User: The target is bacterial thiol peroxidase: MTVTFQNNPVSISGSFPKVGDRLPSFTLCGADLNDLSNEDFKGKKIVMSIFPSIDTPVCSKSVKVLQNALMTRNDTVLLCVSADLPFAMSRFCTEHAVANVTNASFFREPAFTERFGVNLNEGALRGLAARAVIVADEFGVITHSELVNEITNEPDYDRILMSL

The starting nanobody, numbered sequentially along its chain, is: QVQLVESGGGLVQAGDSLRLSCAASGLTSSSSLMGWFRQAPGREREFVASIRGDGKKTYGTDSVKGRFAISRDNAKNTMYLQMNSLKPEDTAVYYCAAGVRSGRQSGTLYWGQGTQVTVSS

The two are predicted to dock like this:
């Protein structure tokens, strides 16, 4: 399976989850360096925003847009997932006044990208995650499944919000 | 081809009610997610409410919660937005949108042309 980076093909591995599936099991590193798993979000809707790195302009913009759209929703968690160390993700949030997100890193769980079908196999971005958004309802059932074909493009924010 | 046609907009006074309709064609109702967005002059388009294809699950943004109700009639392939207790800040062009799945992945949204709602104080 292939996505693109600046219109150049990049091989991607794993099986990307689909609408109607249950959100796959995950273990990720939270901001306090403790593990986060599906059980930490039981009963909440989840907007899982997966991206190559918080330090790129598209990633930083998408986090801000989604945080602002979701900031008054107490039934929904914005879970931001990347290879970045939790320290870097926390610094980004402080510097950009981003307060209402849950940062999660796969730096010590590299199998995450294969399990979620977002593993970039080749090129300069290999080992990072592709850009994707998965929305799961309060029962863990996926209602939005978006693998962004061109990594530098933004996800479809309107479609994400409709899926909540 | 998917086509969405809104109707029911108009000029009303604050506190009034209005019902918007969105007639859809080219949709498979059980596989579509439908919703309403609105755009006030000089502002970005914002989400209002959505409804799943089976009509059982709905969601609405906080600013309209308790005042607006979304519904659909799959036999008529029509979605509705019942707007009660209207406020001047509800003044906007209201757009119908539909998400049609491509296989099991989320697809792009289709949009109607919009219907104007104006609420005077």
């Amino acid at each position: 399976m292939t996505v693109t980076f600046q219109n150049n093909p990049v091989s991607i591995s794993g099986s990307f989850p689909k609408v109607g599936d249950r959100l796959p099991s995950f273990t990720l590193c939270g901001a306090d360096l403790n593990d986060l798993s599906n059980e930490d979000f039981k009963g909440k809707k989840i907007v899982m925003s997966i991206f190559p790195s918080i330090d790129t302009p598209v990633c930083s913009k998408s986090v801000k847009v989604l945080q602002n759209a979701l900031m008054t929703r107490n039934d929904t968690v914005l879970l931001c997932v990347s290879a970045d160390l939790p320290f870097a993700m926390s610094r980004f949030c402080t510097e950009h006044a981003v307060a209402n997100v849950t940062n999660a890193s796969f730096f010590r769980e590299p199998a995450f990208t294969e399990r979620f079908g977002v593993n970039l196999n080749e090129g300069a971005l290999r080992g990072l995650a592709a850009r994707a958004v998965i929305v799961a309802d309060e029962f863990g059932v996926i209602t939005h499944s978006e693998l962004v074909n061109e990594i530098t493009n933004e996800p479809d924010y309107d479609r994400i919000l409709m899926s909540l | 081809q998917v086509q969405l046609v809104e109707s029911g907009g108009g000029l009303v006074q604050a506190g009034d009610s209005l019902r918007l309709s969105c007639a859809a064609s080219g949709l498979t109702s059980s596989s579509s997610l439908m919703g309403w967005f609105r755009q006030a002059p000089g502002r970005e388009r914002e989400f209002v409410a959505s409804i799943r294809g089976d009509g059982k699950k709905t969601y609405g943004t906080d600013s309209v919660k308790g005042r607006f109700a979304i519904s659909r009639d799959n036999a008529k392939n029509t979605m509705y937005l019942q707007m009660n207790s209207l406020k001047p800040e509800d003044t906007a062009v209201y757009y119908c949108a539909a998400g049609v799945r491509s296989g099991r992945q989320s697809g792009t949204l289709y949009w109607g042309q919009g219907t104007q709602v104006t609420v005077s104080s």

All structures and binding outcomes here come from computation rather than experiment.

What happens with R to F at position 52 of the binder?

Expert: This mutant is a much poorer predicted binder than the start. R52, in CDR2, has no steady contact with the target, yet with phenylalanine there the binder cannot be placed reliably. The contacts do not explain the loss.

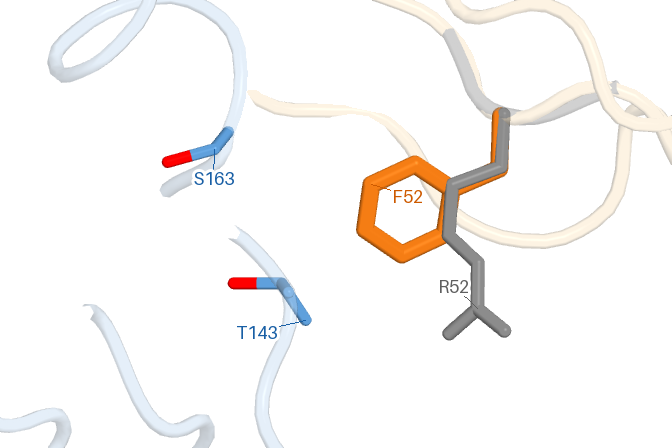
R to F at position 52, overlaid on the earlier pose, with the old side chain gray, the new one orange and target residues T143 and S163 blue. Throughout, dashed lines are the polar contacts of just the one model drawn; the discussion ignores those that don't recur across predictions.

User: What about G to L at position 99?

Expert: The mutation is predicted to be tolerated, with no real gain, so the start remains the best design so far. G99 in CDR3 only grazes target R159 and M162, whereas leucine rests against M162 and S163. However, binder F47 and S50 lose their contacts with M162, including a hydrogen bond from S50, which may cancel the benefit.

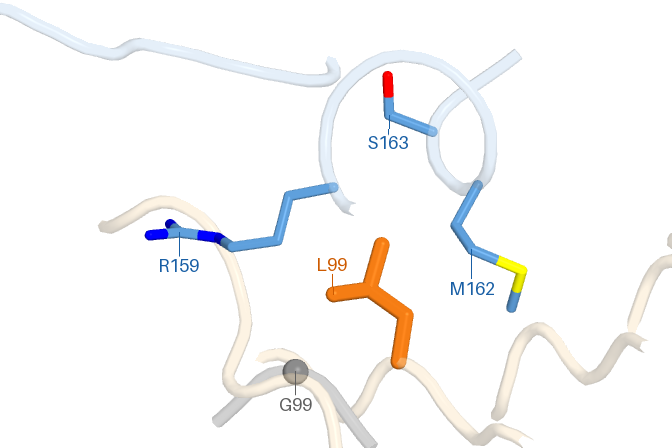
G to L at position 99, with target R159, M162 and S163.

User: And G to D at position 107?

Expert: It is predicted to weaken binding greatly. G107 in CDR3 lightly brushes target R159, and the mutant has no dependable bound arrangement. An acid near an arginine looks attractive, but there may be little room for a side chain, or the loop may need glycine's flexibility.

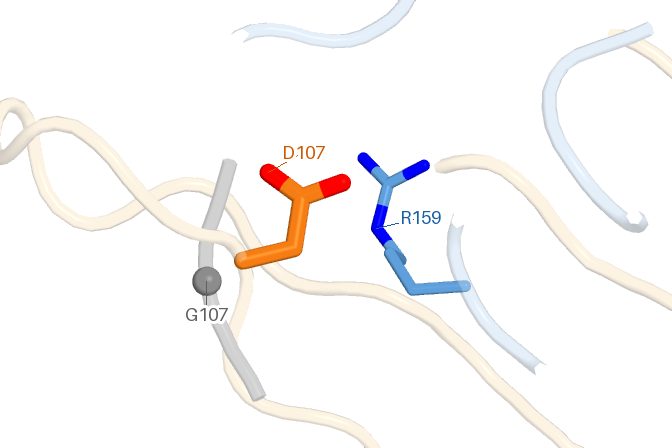
G to D at position 107, overlaid on the earlier pose beside target R159.

User: How does L to S at position 33 fare?

Expert: This mutant is expected to be a far weaker binder. L33 in CDR1 lies against target M162 and S163, and with serine the complex becomes uncertain. Serine is probably too short to replace those contacts.

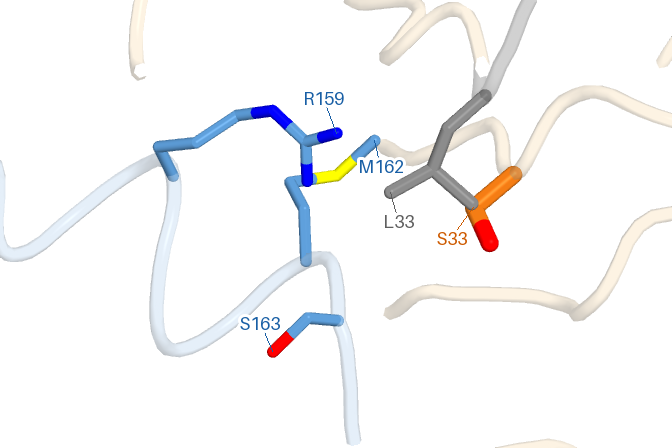
L to S at position 33, with target R159, M162 and S163.

User: What about L to Q at position 33?

Expert: It is predicted to bind better and becomes the best design so far. Leucine's packing against target M162 and S163 gives way to a hydrogen bond from glutamine to the M162 backbone. Elsewhere, binder S106 gains packing with target H144, while binder Y59 loses it with target L164. Unlike serine, glutamine seems long enough to bring a polar group to the target's main chain.

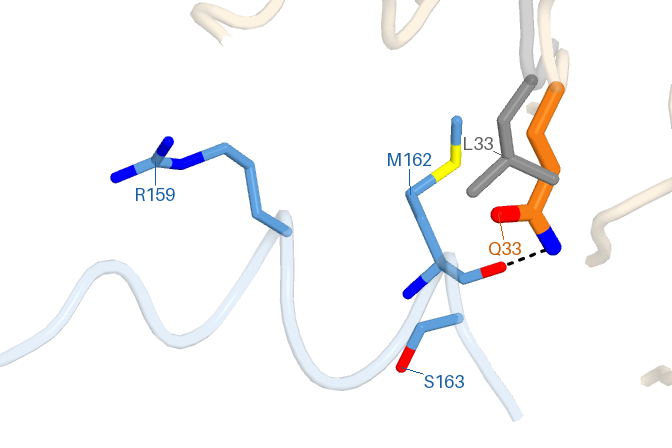
L to Q at position 33, with target R159, M162 and S163.

User: With Q33 kept, what does S to N at position 106 do?

Expert: The result is a poorer predicted binder. S106 in CDR3 hydrogen bonds to target H144 and the backbone of S145, and also pairs with S145 main chain to main chain. Asparagine keeps the first two bonds and adds packing against target R159, but loses the main-chain pairing. The smaller serine may let the loop sit closer to this target strand.

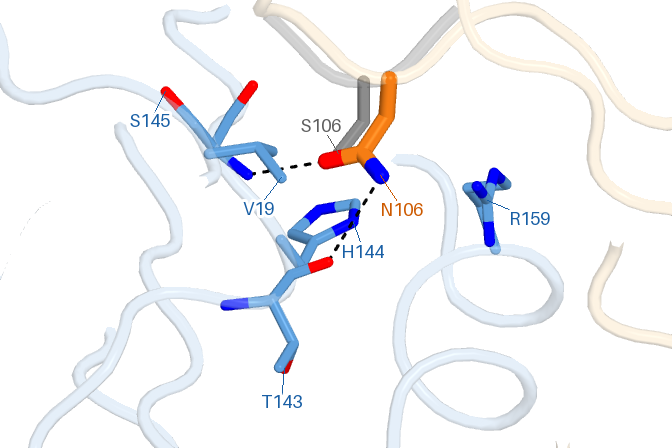
S to N at position 106, with target residues including H144, S145 and R159.

User: And L to Q at position 109?

Expert: That is predicted to be severely damaging. L109 in CDR3 nestles against D158, R159 and M162 on a target helix, and no reliable placement emerges with glutamine. A polar amide is probably a poor partner for methionine and the hydrocarbon parts of its charged neighbours.

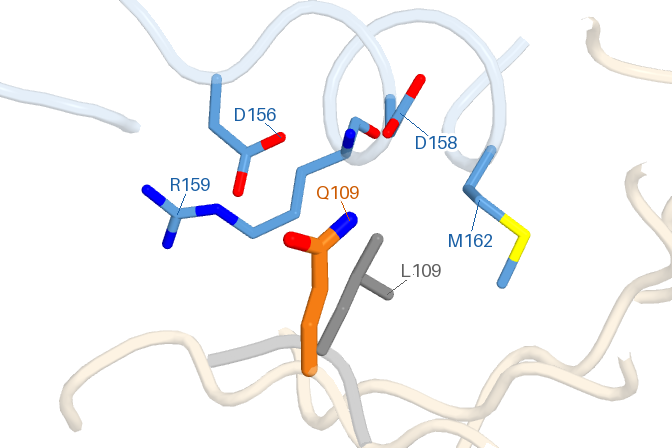
L to Q at position 109, overlaid on the earlier pose with target D156, D158, R159 and M162.

User: What does G to K at position 107 give?

Expert: The mutant is predicted to bind far worse. In the best design so far, the G107 backbone hydrogen bonds to target R159; with lysine, the binder's position is unresolved. Repulsion from R159 could contribute, but aspartate also fares badly, which points to limited space or loop shape as the shared problem.

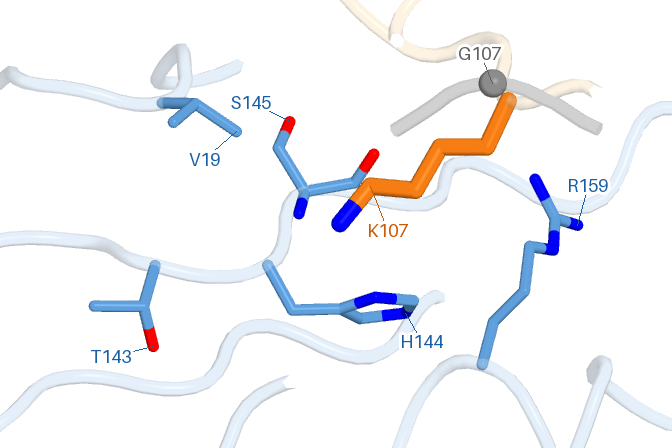
G to K at position 107, overlaid on the earlier pose with target V19, T143, H144, S145 and R159.

User: How about L to N at position 109?

Expert: A much weaker binder is expected. Leucine's contacts with target D158, R159 and M162 give way to an uncertain complex. Two amides of different lengths behave alike, suggesting that this site needs a nonpolar side chain.

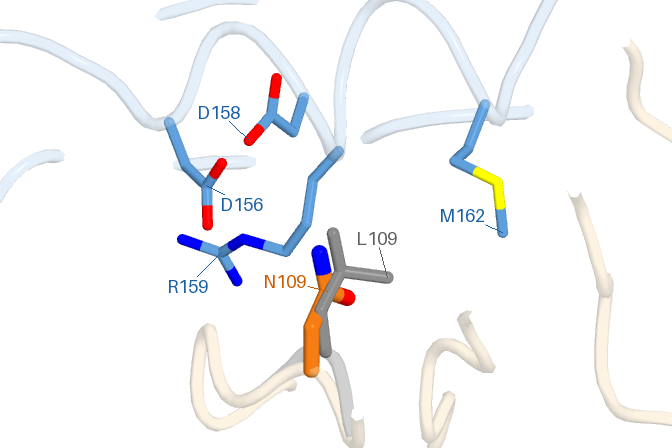
L to N at position 109, overlaid on the earlier pose with target D156, D158, R159 and M162.

User: What happens with G to L at position 99 now that Q33 is present?

Expert: Here it is predicted to strengthen binding, and the mutant with Q33 and L99 becomes the best design so far. Glycine only skims target M162, while leucine again lies against M162 and S163. This time the binder shifts. Its E44 gains a salt bridge to target K61, and its Y59 hydrogen bonds to target K45 and D75 instead of R73. Binder K57 loses its salt bridge to target E138, and binder D62 its hydrogen bond to target T72.

Only position 33 distinguishes this mutant from the earlier neutral one, so leucine's predicted benefit depends on that residue, perhaps because both meet M162.

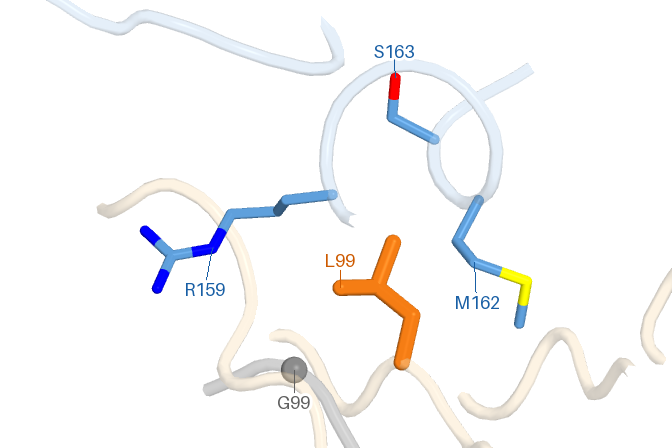
G to L at position 99, with target R159, M162 and S163.

User: From there, what about G to Q at position 107?

Expert: It is predicted to weaken binding. Glutamine retains the backbone hydrogen bond to target R159 and adds packing with V19, but nearby CDR3 contacts suffer. Binder R101 loses its hydrogen bond to target T143, and binder R104 its links to target V19 and D21. Gains elsewhere, including a salt bridge from binder R52 to target E138, apparently do not compensate. Even an uncharged side chain seems to disturb this loop.

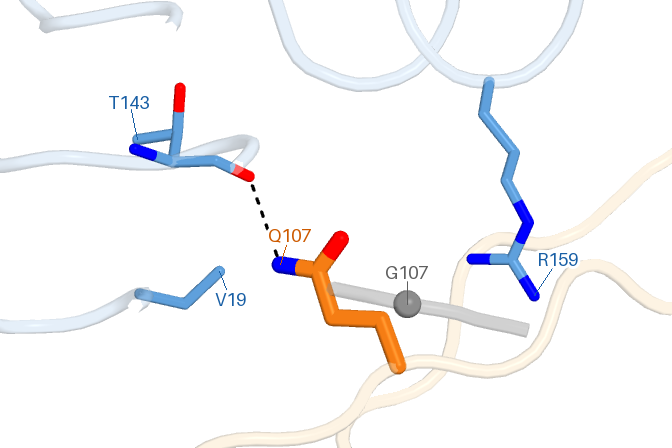
G to Q at position 107, with target V19, T143 and R159.

User: And R to L at position 52?

Expert: Predicted binding is about the same, so R52 stays. Arginine now sits near the like charge of target K45. Leucine removes that pairing but scarcely reaches target L164, and the salt bridge from binder E44 to target K61 disappears, so the effects may offset each other. Arginine is evidently dispensable in this design, although phenylalanine fares badly in the starting one.

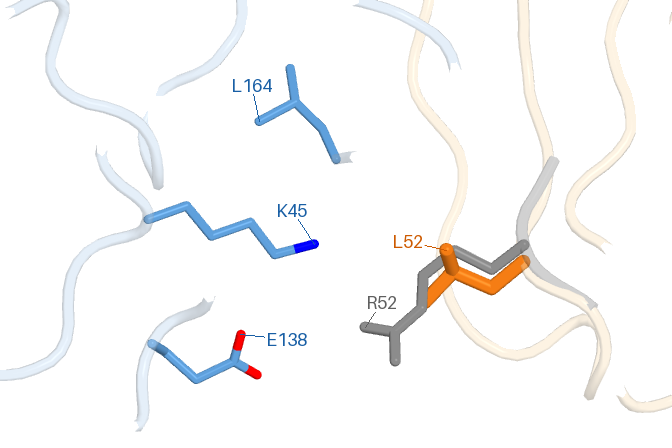
R to L at position 52, with target K45, E138 and L164.

User: What does R to I at position 104 do?

Expert: This mutant is predicted to bind worse. R104 in CDR3 leans on target K18, makes a main-chain hydrogen bond with V19 and forms a salt bridge with D21. Isoleucine preserves the first two, making the missing charge pair the likely cause.

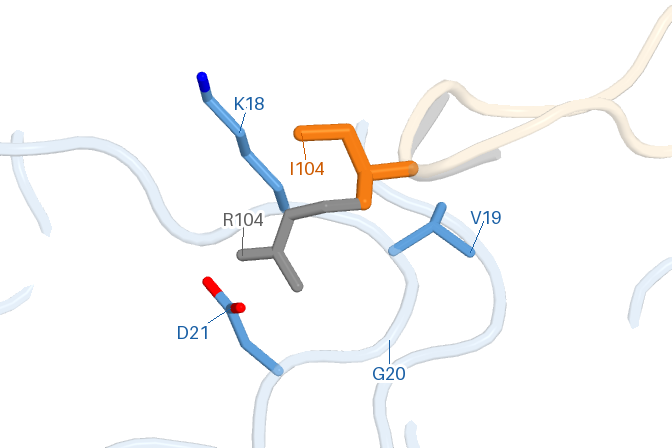
R to I at position 104, with target K18, V19, G20 and D21.

User: How does L to Y at position 109 turn out?

Expert: It is predicted to be highly damaging. The binder adopts a different pose: instead of meeting target D158, R159 and M162, tyrosine hydrogen bonds to target Q67 and the backbones of A97 and A99, and touches M71, A99 and N100. The ring is probably too bulky for leucine's site, and the new contacts do not appear to make up for leaving it.

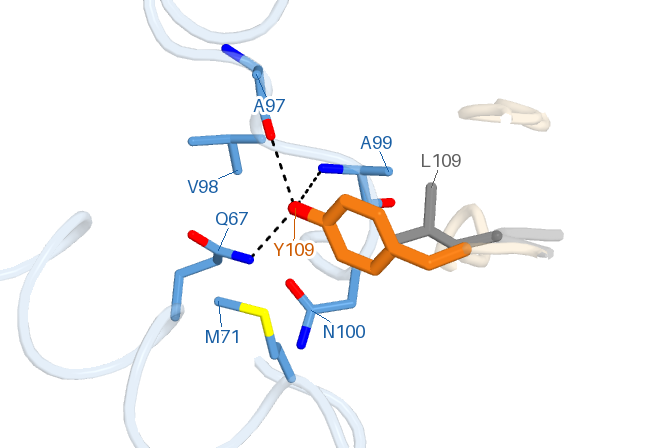
L to Y at position 109, with the old binder overlaid on the new pose near target Q67, M71, A97, A99 and N100.

User: What about G to D at position 103?

Expert: Little change in binding is expected, and the mutation is not kept. G103 in CDR3 has only marginal contact with target V19, and aspartate finds no lasting partner. Binder R104 loses its main-chain hydrogen bond with V19, apparently at little cost.

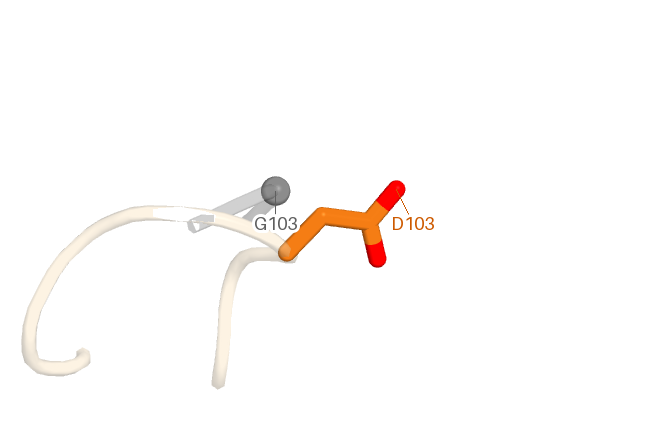
G to D at position 103, with no target residue close enough to be drawn.

User: And T to N at position 58?

Expert: This mutation is predicted to be advantageous, and N58 joins Q33 and L99 in the best design so far. T58 in CDR2 makes no consistent target contact. Asparagine hydrogen bonds to target K45, R73 and the backbone of L164, and also rests against R73. Neighbouring binder Y59 gives up its contacts with target K45, R73 and D75. An amide can both accept and donate hydrogen bonds, which plausibly suits this mix of basic side chains and exposed backbone.

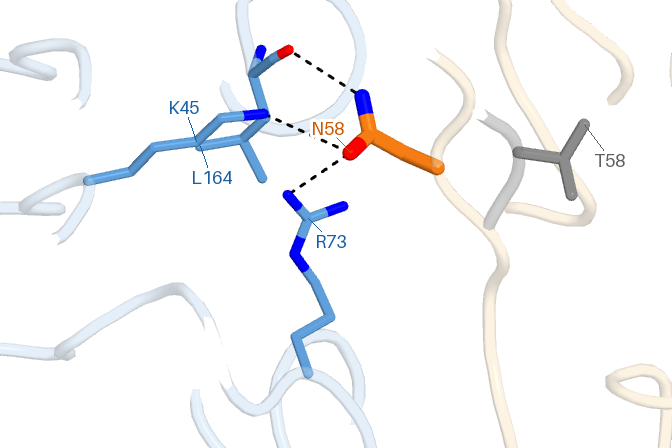
T to N at position 58, with target K45, R73 and L164.

User: What happens with N to W at position 58?

Expert: The mutant is predicted to bind about equally well, so N58 stays. Tryptophan trades asparagine's hydrogen bonds for packing against target R73, L161 and L164, while the backbone of binder Y59 gains a hydrogen bond to target T72. Broad surface contact seems able to stand in for the polar network.

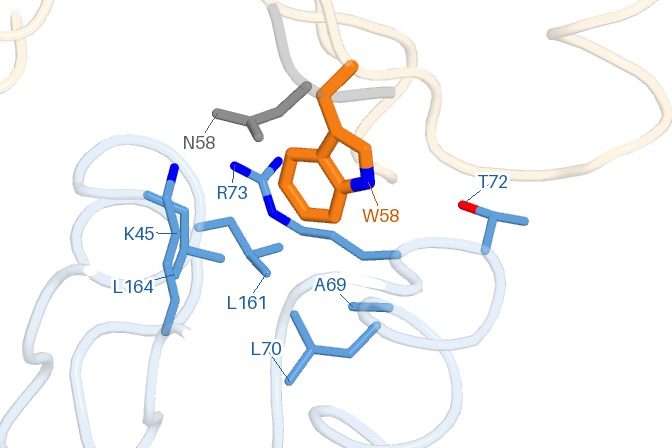
N to W at position 58, with target residues including K45, T72, R73, L161 and L164.

User: Which design is best overall, and what does this target want from a binder?

Expert: The best combines L to Q at position 33, G to L at position 99 and T to N at position 58. It is a far better predicted binder than the start, with a confidently modelled interface.

Its sequence is: QVQLVESGGGLVQAGDSLRLSCAASGLTSSSSQMGWFRQAPGREREFVASIRGDGKKNYGTDSVKGRFAISRDNAKNTMYLQMNSLKPEDTAVYYCAALVRSGRQSGTLYWGQGTQVTVSS

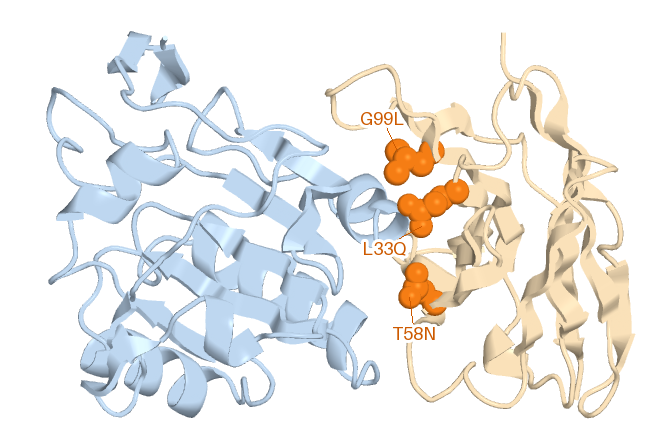
The whole final complex, with the target pale blue, the binder pale orange and the side chains that differ from the start as orange spheres.

The predictions favor nonpolar packing around the target helix bearing D158, R159 and M162. Binder L109 is central, and L99 helps when Q33 is there to reach the M162 backbone. Framework residues F37, F47 and W111 add packing, and binder R45 pairs with target D158, though no mutant tests these.

Around that core, they favor a binder with a positive R104 facing target D21, a small S106 beside target S145 and glycine at position 107. Position 58 does best with a side chain that engages target R73 and L164, through either asparagine's hydrogen bonds or tryptophan's packing.

They disfavor amides or tyrosine at binder position 109, charged or long side chains at 107, serine at 33, asparagine at 106, loss of the charge at 104 and, at least in the starting design, phenylalanine at 52.